Mutations in a minibinder directed at a bacterial CGGC domain-containing protein

A site that mixes exposed backbone, nonpolar side chains and charges poses a chemical problem: a binder must cover the greasy surface while compensating the polar groups it strips of water. Here such a site is formed by loops and helices of a bacterial CGGC domain-containing protein, and the binder has 84 residues. All structures and binding effects are model predictions, so experiments might show otherwise.

Target sequence, possibly one domain of the protein: MAKIAVLYCKKVKDHSCIACAKCYKGMAEKNGEYGRHDEIELVAMTDCGDCPGLVVPRVKVVSETAKNLDREIDTLHLGTCVKLAMETAKCPIDFDHLKPILENKFGIEVVLGTHAY

Starting binder: GLPFSKKEIELGDELIENYPGFFAIFKGRFPGMKENIIRQIRILVRENPSLVEDIVEEIRVLSGGKISKEDALKIIREVKERLQ

Predicted structure:
């Protein structure tokens, strides 16, 4: 059982992936990066705070809230939408820099990607 | 989102001028990013004062380490004081 949070791209959600249906399908099917988990408990789903993103403080709120609900997360997924925004748009989120910071600060695994393309 | 206020725009322009490296966050990026980060900092600090250190870390990450901890704290304080 993995207790996960998802941080998604606000602009992609608002304009392209409005209902996050691909993420829910990915969780049900264990496709893409969700395939690393045998079972999934989705604890939180949050946006990046819009450009340029405030990832570290938002993950702090998610982590503390999850602990307070006795649902402490073990994995944070940055959405496939964030990955695409980093690769194909001017998204300043720096996954390579953030991954070790978030993992060390919150004691979680940080994964780039959610559902399959 | 809501339109950015005159105060948010003016503070963004001042912060870019007064803090070496803060402009690096927004170089080659969309307009409105500096106002949005200012707005989000204000909201987070007002609602969650304990997040100051986490916001400091984010500012340092976004700037590629070009903003010191001391300057990040000054930026946060200016956001609090100027945008009450």

Initially, the binder's third helix lies along the target loop from G49 to L54, and its fourth helix meets the target helices bearing P57 and I101. Each mutant is made from, and compared with, the template, meaning the best design so far. Mutations always refer to the binder.

The V56A mutant ranks lower than the starting design. Neither valine nor alanine here makes steady contact with the target, yet binder L44 and D54 lose packing around target P57. The valine may support the interface indirectly, by holding the fourth helix in position.

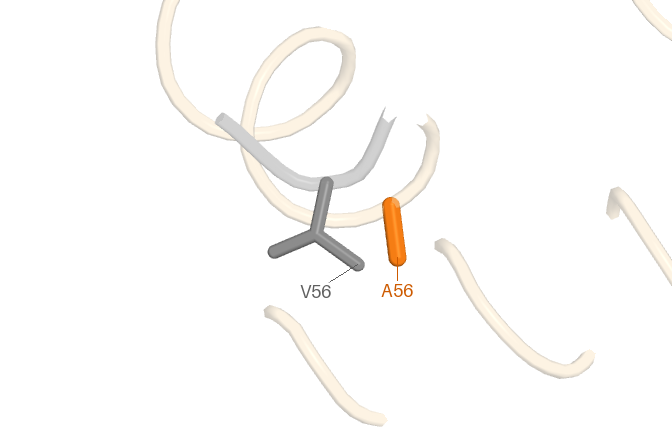
Binder mutation V56A, with the old side chain gray and the new one orange; target residues, blue in close-ups, are too distant to appear here. Here and below, any dashes link polar atoms that lie close in one sampled model; a bond that most other predictions lack is treated as absent in the text.

With M33D and Q40G, predicted binding is greatly reduced. In the template, M33 rests against target C51, P52 and P92, and Q40 against target L54; the mutant cannot be placed reliably on the target. Burying a carboxylate in a nonpolar patch is probably costly, and glycine can weaken a helix, but the two effects are not separated.

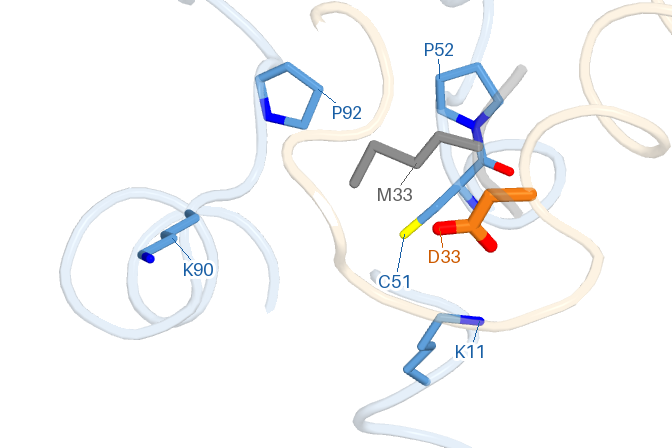
M33D beside target K11, C51, P52, K90 and P92.

G64K is superior by the score and enters the template. The loop glycine has no lasting target contact, whereas lysine reaches target D94 and forms a salt bridge. The gain plausibly comes from adding this charge pair while the rest of the interface is preserved.

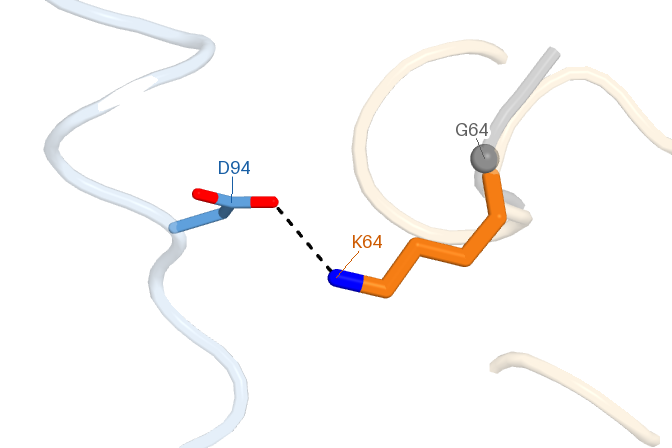
G64K with target D94.

Together, E58N and V61Y improve predicted binding, and both are carried forward. Binder N58 keeps the glutamate's hydrogen bonds to the backbone of target V55 and V56 and also bonds to that of G53. An amide can both donate and accept, which suits exposed backbone. Binder Y61 retains the valine's packing against target H97 and L98, extends it to I101, and hydrogen-bonds to the D94 backbone. Either mutation, or both, could account for the gain.

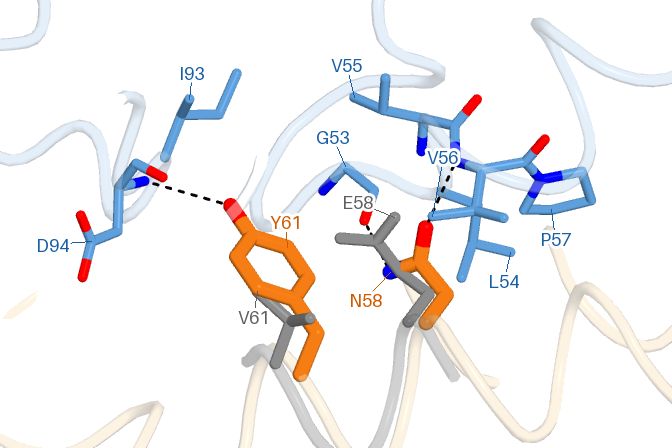
E58N and V61Y among target G53, L54, V55, V56, P57, I93 and D94.

Combining Q40R with D54E leaves predicted binding essentially unchanged, and the template stands. Arginine trades packing on target L54 for a salt bridge to D50, while glutamate reproduces the aspartate's bridges to target K60 and K105. Nearby losses, including the hydrogen bond from binder N36 to the target D50 backbone, may offset the new charge pair.

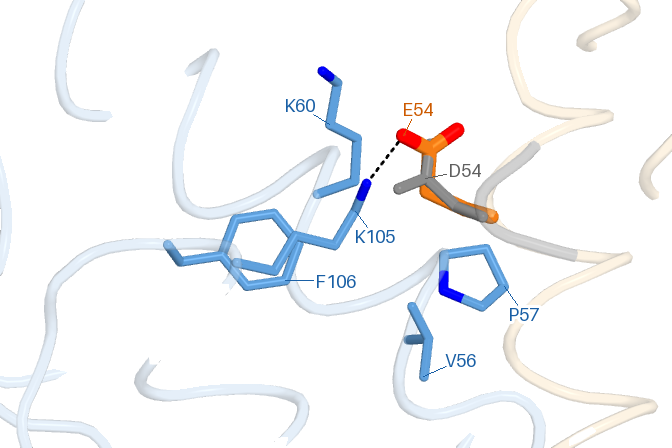
D54E facing target V56, P57, K60, K105 and F106.

Q40R alone ranks about level with the template and is not kept. The bridge to target D50 again replaces packing on L54, and binder N36, L44 and L51 lose the same contacts as in the double mutant. Arginine thus appears to rearrange this region without net benefit.

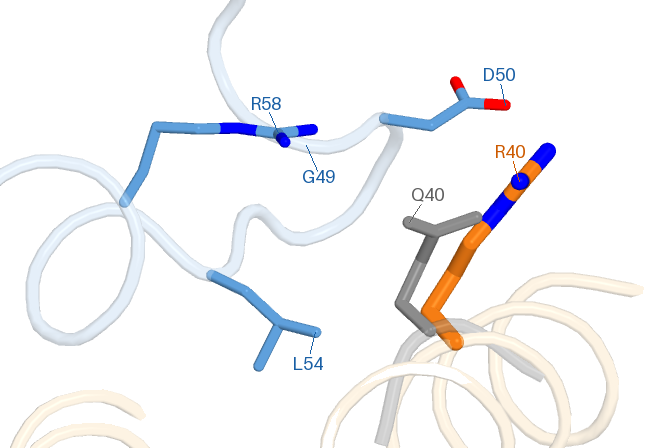
Q40R near target G49, D50, L54 and R58.

The mutant carrying F30L and D54Q is inferior by the score. Binder F30 lies against target K11, C51 and K90, but leucine reaches only K11. Neutral glutamine gives up the salt bridges to target K60 and K105. Binder E53 now pairs with K105 and binder Q40 gains backbone hydrogen bonds, apparently too little to replace the ring, the charge or both.

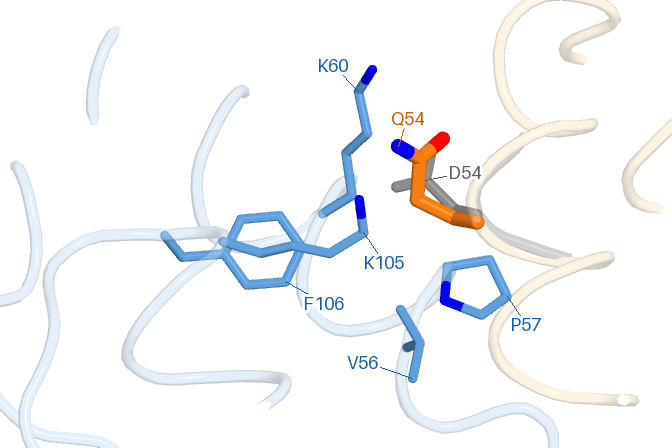
D54Q with target V56, P57, K60, K105 and F106.

G28D with R29H makes no appreciable difference to the ranking, so neither is adopted. Binder G28 only grazes target K90, and aspartate finds no steady partner. Histidine keeps the arginine's packing on target P92 but lacks its hydrogen bond to the K90 backbone, suggesting that this bond contributes little.

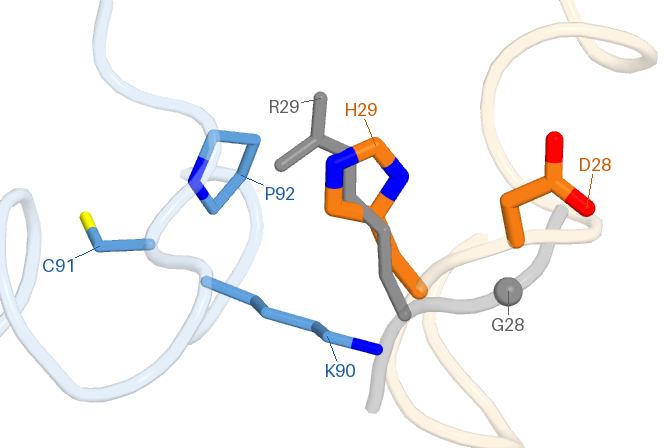
G28D and R29H beside target K90, C91 and P92.

Predicted binding is reduced by F30V with I55Y. Valine touches target C51 but no longer spans K11 and K90. Tyrosine adds target L54 to the isoleucine's contact with P57, while binder L44 and L51 lose packing on that same patch. A shortened side chain at position 30, crowding at 55, or both may be responsible.

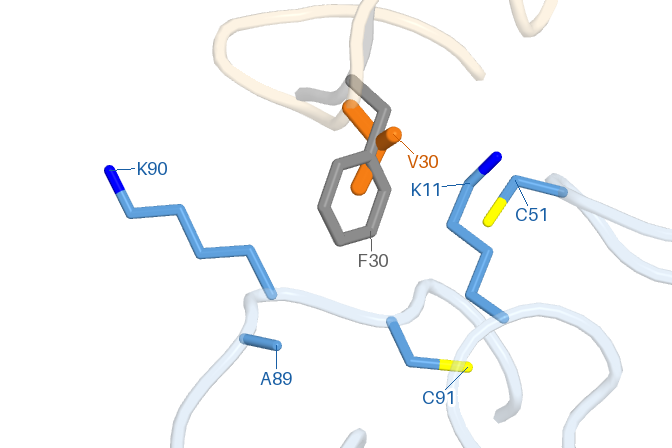
F30V with target K11, C51, A89, K90 and C91.

The F30Y and I37L mutant ranks higher and becomes the template. Each new residue keeps its predecessor's target partners: K11, C51 and K90 for the ring, P52 and L54 for the aliphatic chain. Elsewhere, binder R29 gains a hydrogen bond to the target C91 backbone, and binder I41 meets target L54. A subtly better fit is plausible, though the contacts do not reveal which mutation matters.

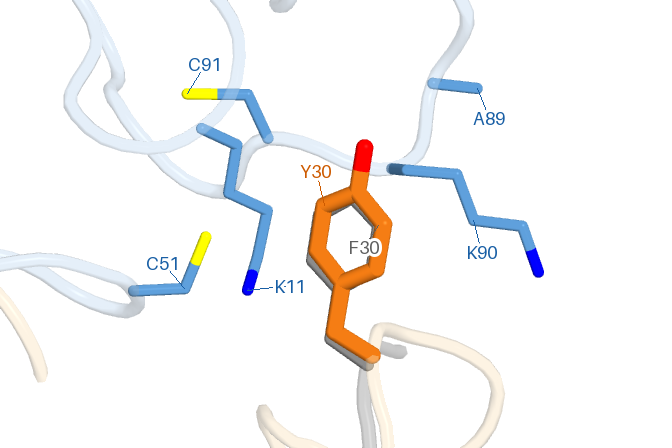
F30Y with target K11, C51, A89, K90 and C91.

On this template, Q40R leaves predicted binding much as it was and is set aside. Arginine once more exchanges target L54 for a salt bridge with D50. Binder N36 gains a hydrogen bond to target D50 but loses that to the G49 backbone, and binder Y30 parts from target K11. Gains and losses seem to cancel.

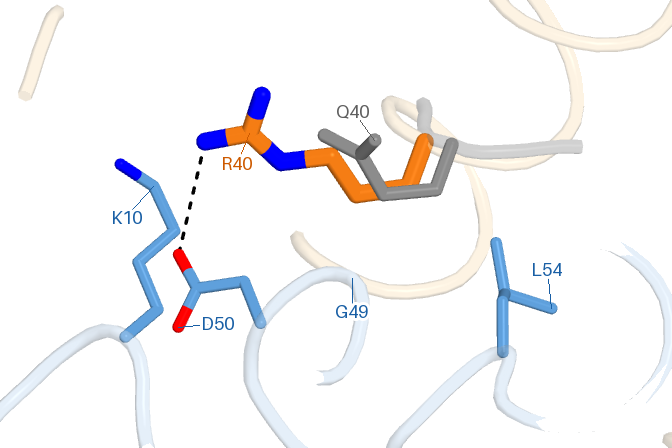
Q40R near target K10, G49, D50 and L54.

Q40R and D54E, paired on the same template, are about equivalent to it by the score and are not retained. Here arginine only brushes target G49, D50 and L54. Glutamate keeps the aspartate's packing and its bridge to target K105, though not the bridge to K60, which may therefore be dispensable in this setting.

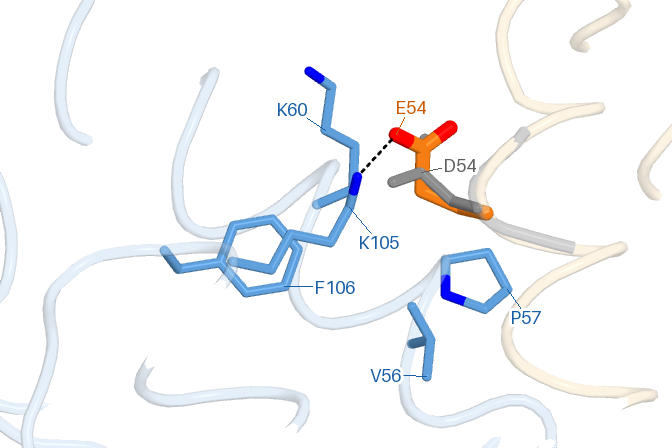
D54E beside target V56, P57, K60, K105 and F106.

L37I and N58E, both returns to starting residues, together rank far lower. Isoleucine covers target P52 and L54 just as leucine does. Glutamate keeps a hydrogen bond to the target V55 backbone but loses those to G53 and V56, and binder N36 loses its bonds to the backbone of target G49 and D50. A carboxylate's inability to donate hydrogen bonds is a likely cause, although L37I may contribute.

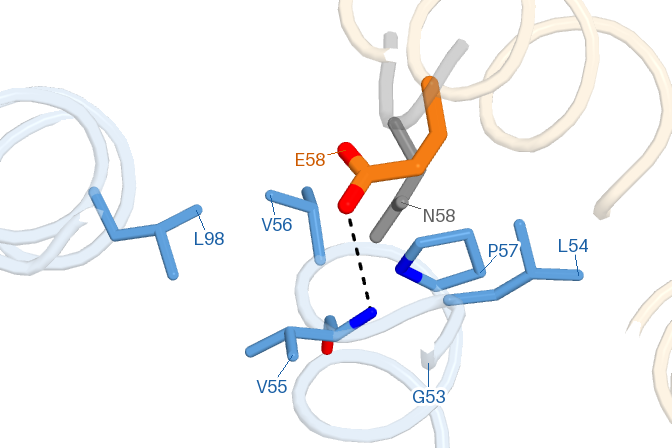
N58E among target G53, L54, V55, V56, P57 and L98.

For D54E alone, predicted binding is effectively unchanged, and aspartate stays. Both acids lie against target V56 and P57 and form salt bridges with K60 and K105. The flexible lysines presumably accommodate either chain length.

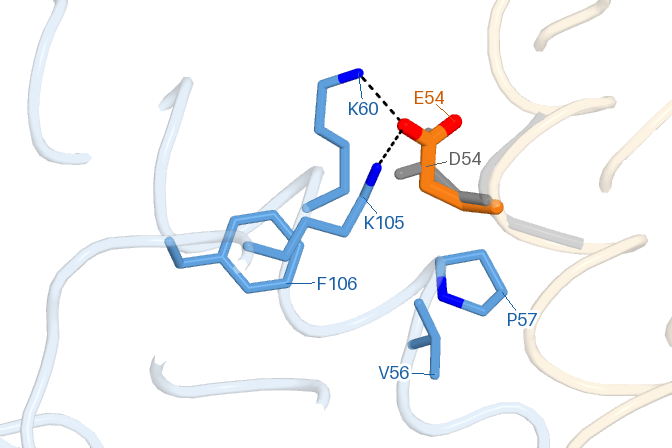
D54E and target V56, P57, K60, K105 and F106.

Y30K combined with N58E is far inferior by the score. Lysine keeps the tyrosine's contact with target K11 but loses C51 and K90, and it brings positive charge near target lysines. Glutamate bonds to the backbone of target V55 and V56, but again not G53. The recurrence of N58E in large losses points toward position 58, although no mutant isolates it.

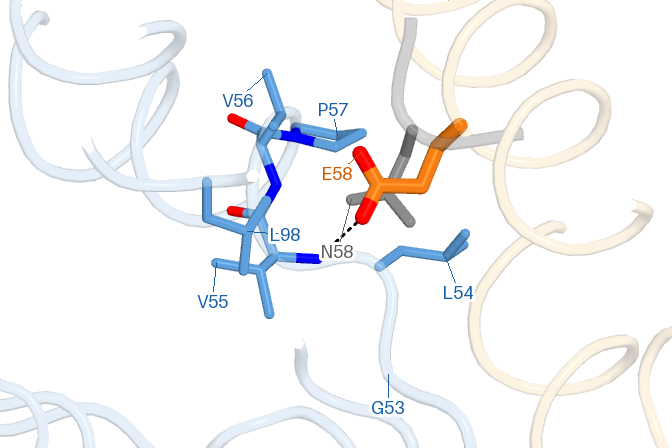
N58E beside target G53, L54, V55, V56, P57 and L98.

G65M ranks roughly alongside the template and is not taken up. Methionine leans on target H97, where glycine has no steady contact. This added packing may be too exposed to matter.

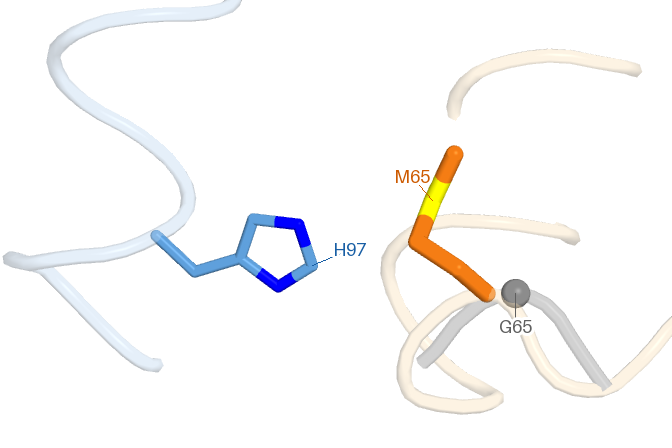
G65M with target H97.

The best design overall carries F30Y, I37L, E58N, V61Y and G64K. It ranks far higher than the starting binder, and its interface is predicted with confidence.

Final binder: GLPFSKKEIELGDELIENYPGFFAIFKGRYPGMKENLIRQIRILVRENPSLVEDIVENIRYLSKGKISKEDALKIIREVKERLQ

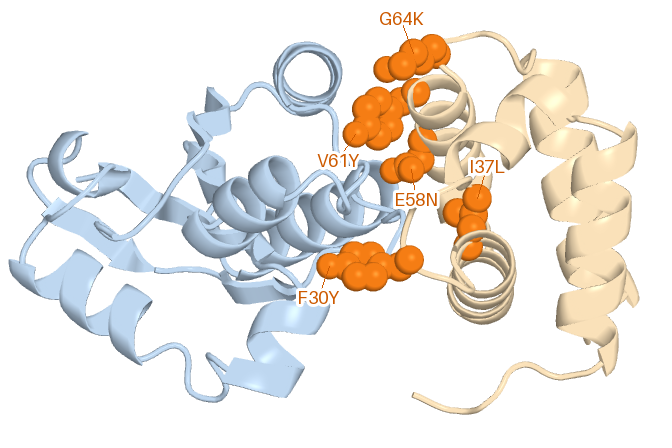
The final complex, with the target pale blue, the binder pale orange and side chains that differ from the start as orange spheres.

The predictions favor a binder that covers target P52, L54, P57 and P92 with nonpolar side chains, here M33, L37, I41, L44, L51, I55 and L62. They also favor neutral amides, binder N36 and N58, against the target backbone between G49 and V56. Aromatic residues flank this core: binder Y30 across target K11, C51 and K90, and binder Y61 against target H97, L98 and I101. Both tyrosines, like L37 and N58, arrive in paired mutations, so their individual shares are uncertain. Complementary charges complete the interface, with lysine at binder position 64 for target D94 and either acid at position 54 for target K60 and K105.

The same predictions argue against trimming binder V56 to alanine. On the evidence of double mutants, they also disfavor acids at binder positions 33 and 58, glycine at 40, loss of the ring at 30 or the charge at 54, and tyrosine at 55. An extra contact is not sufficient in itself, since arginine at 40 and methionine at 65 find new partners without improving predicted binding.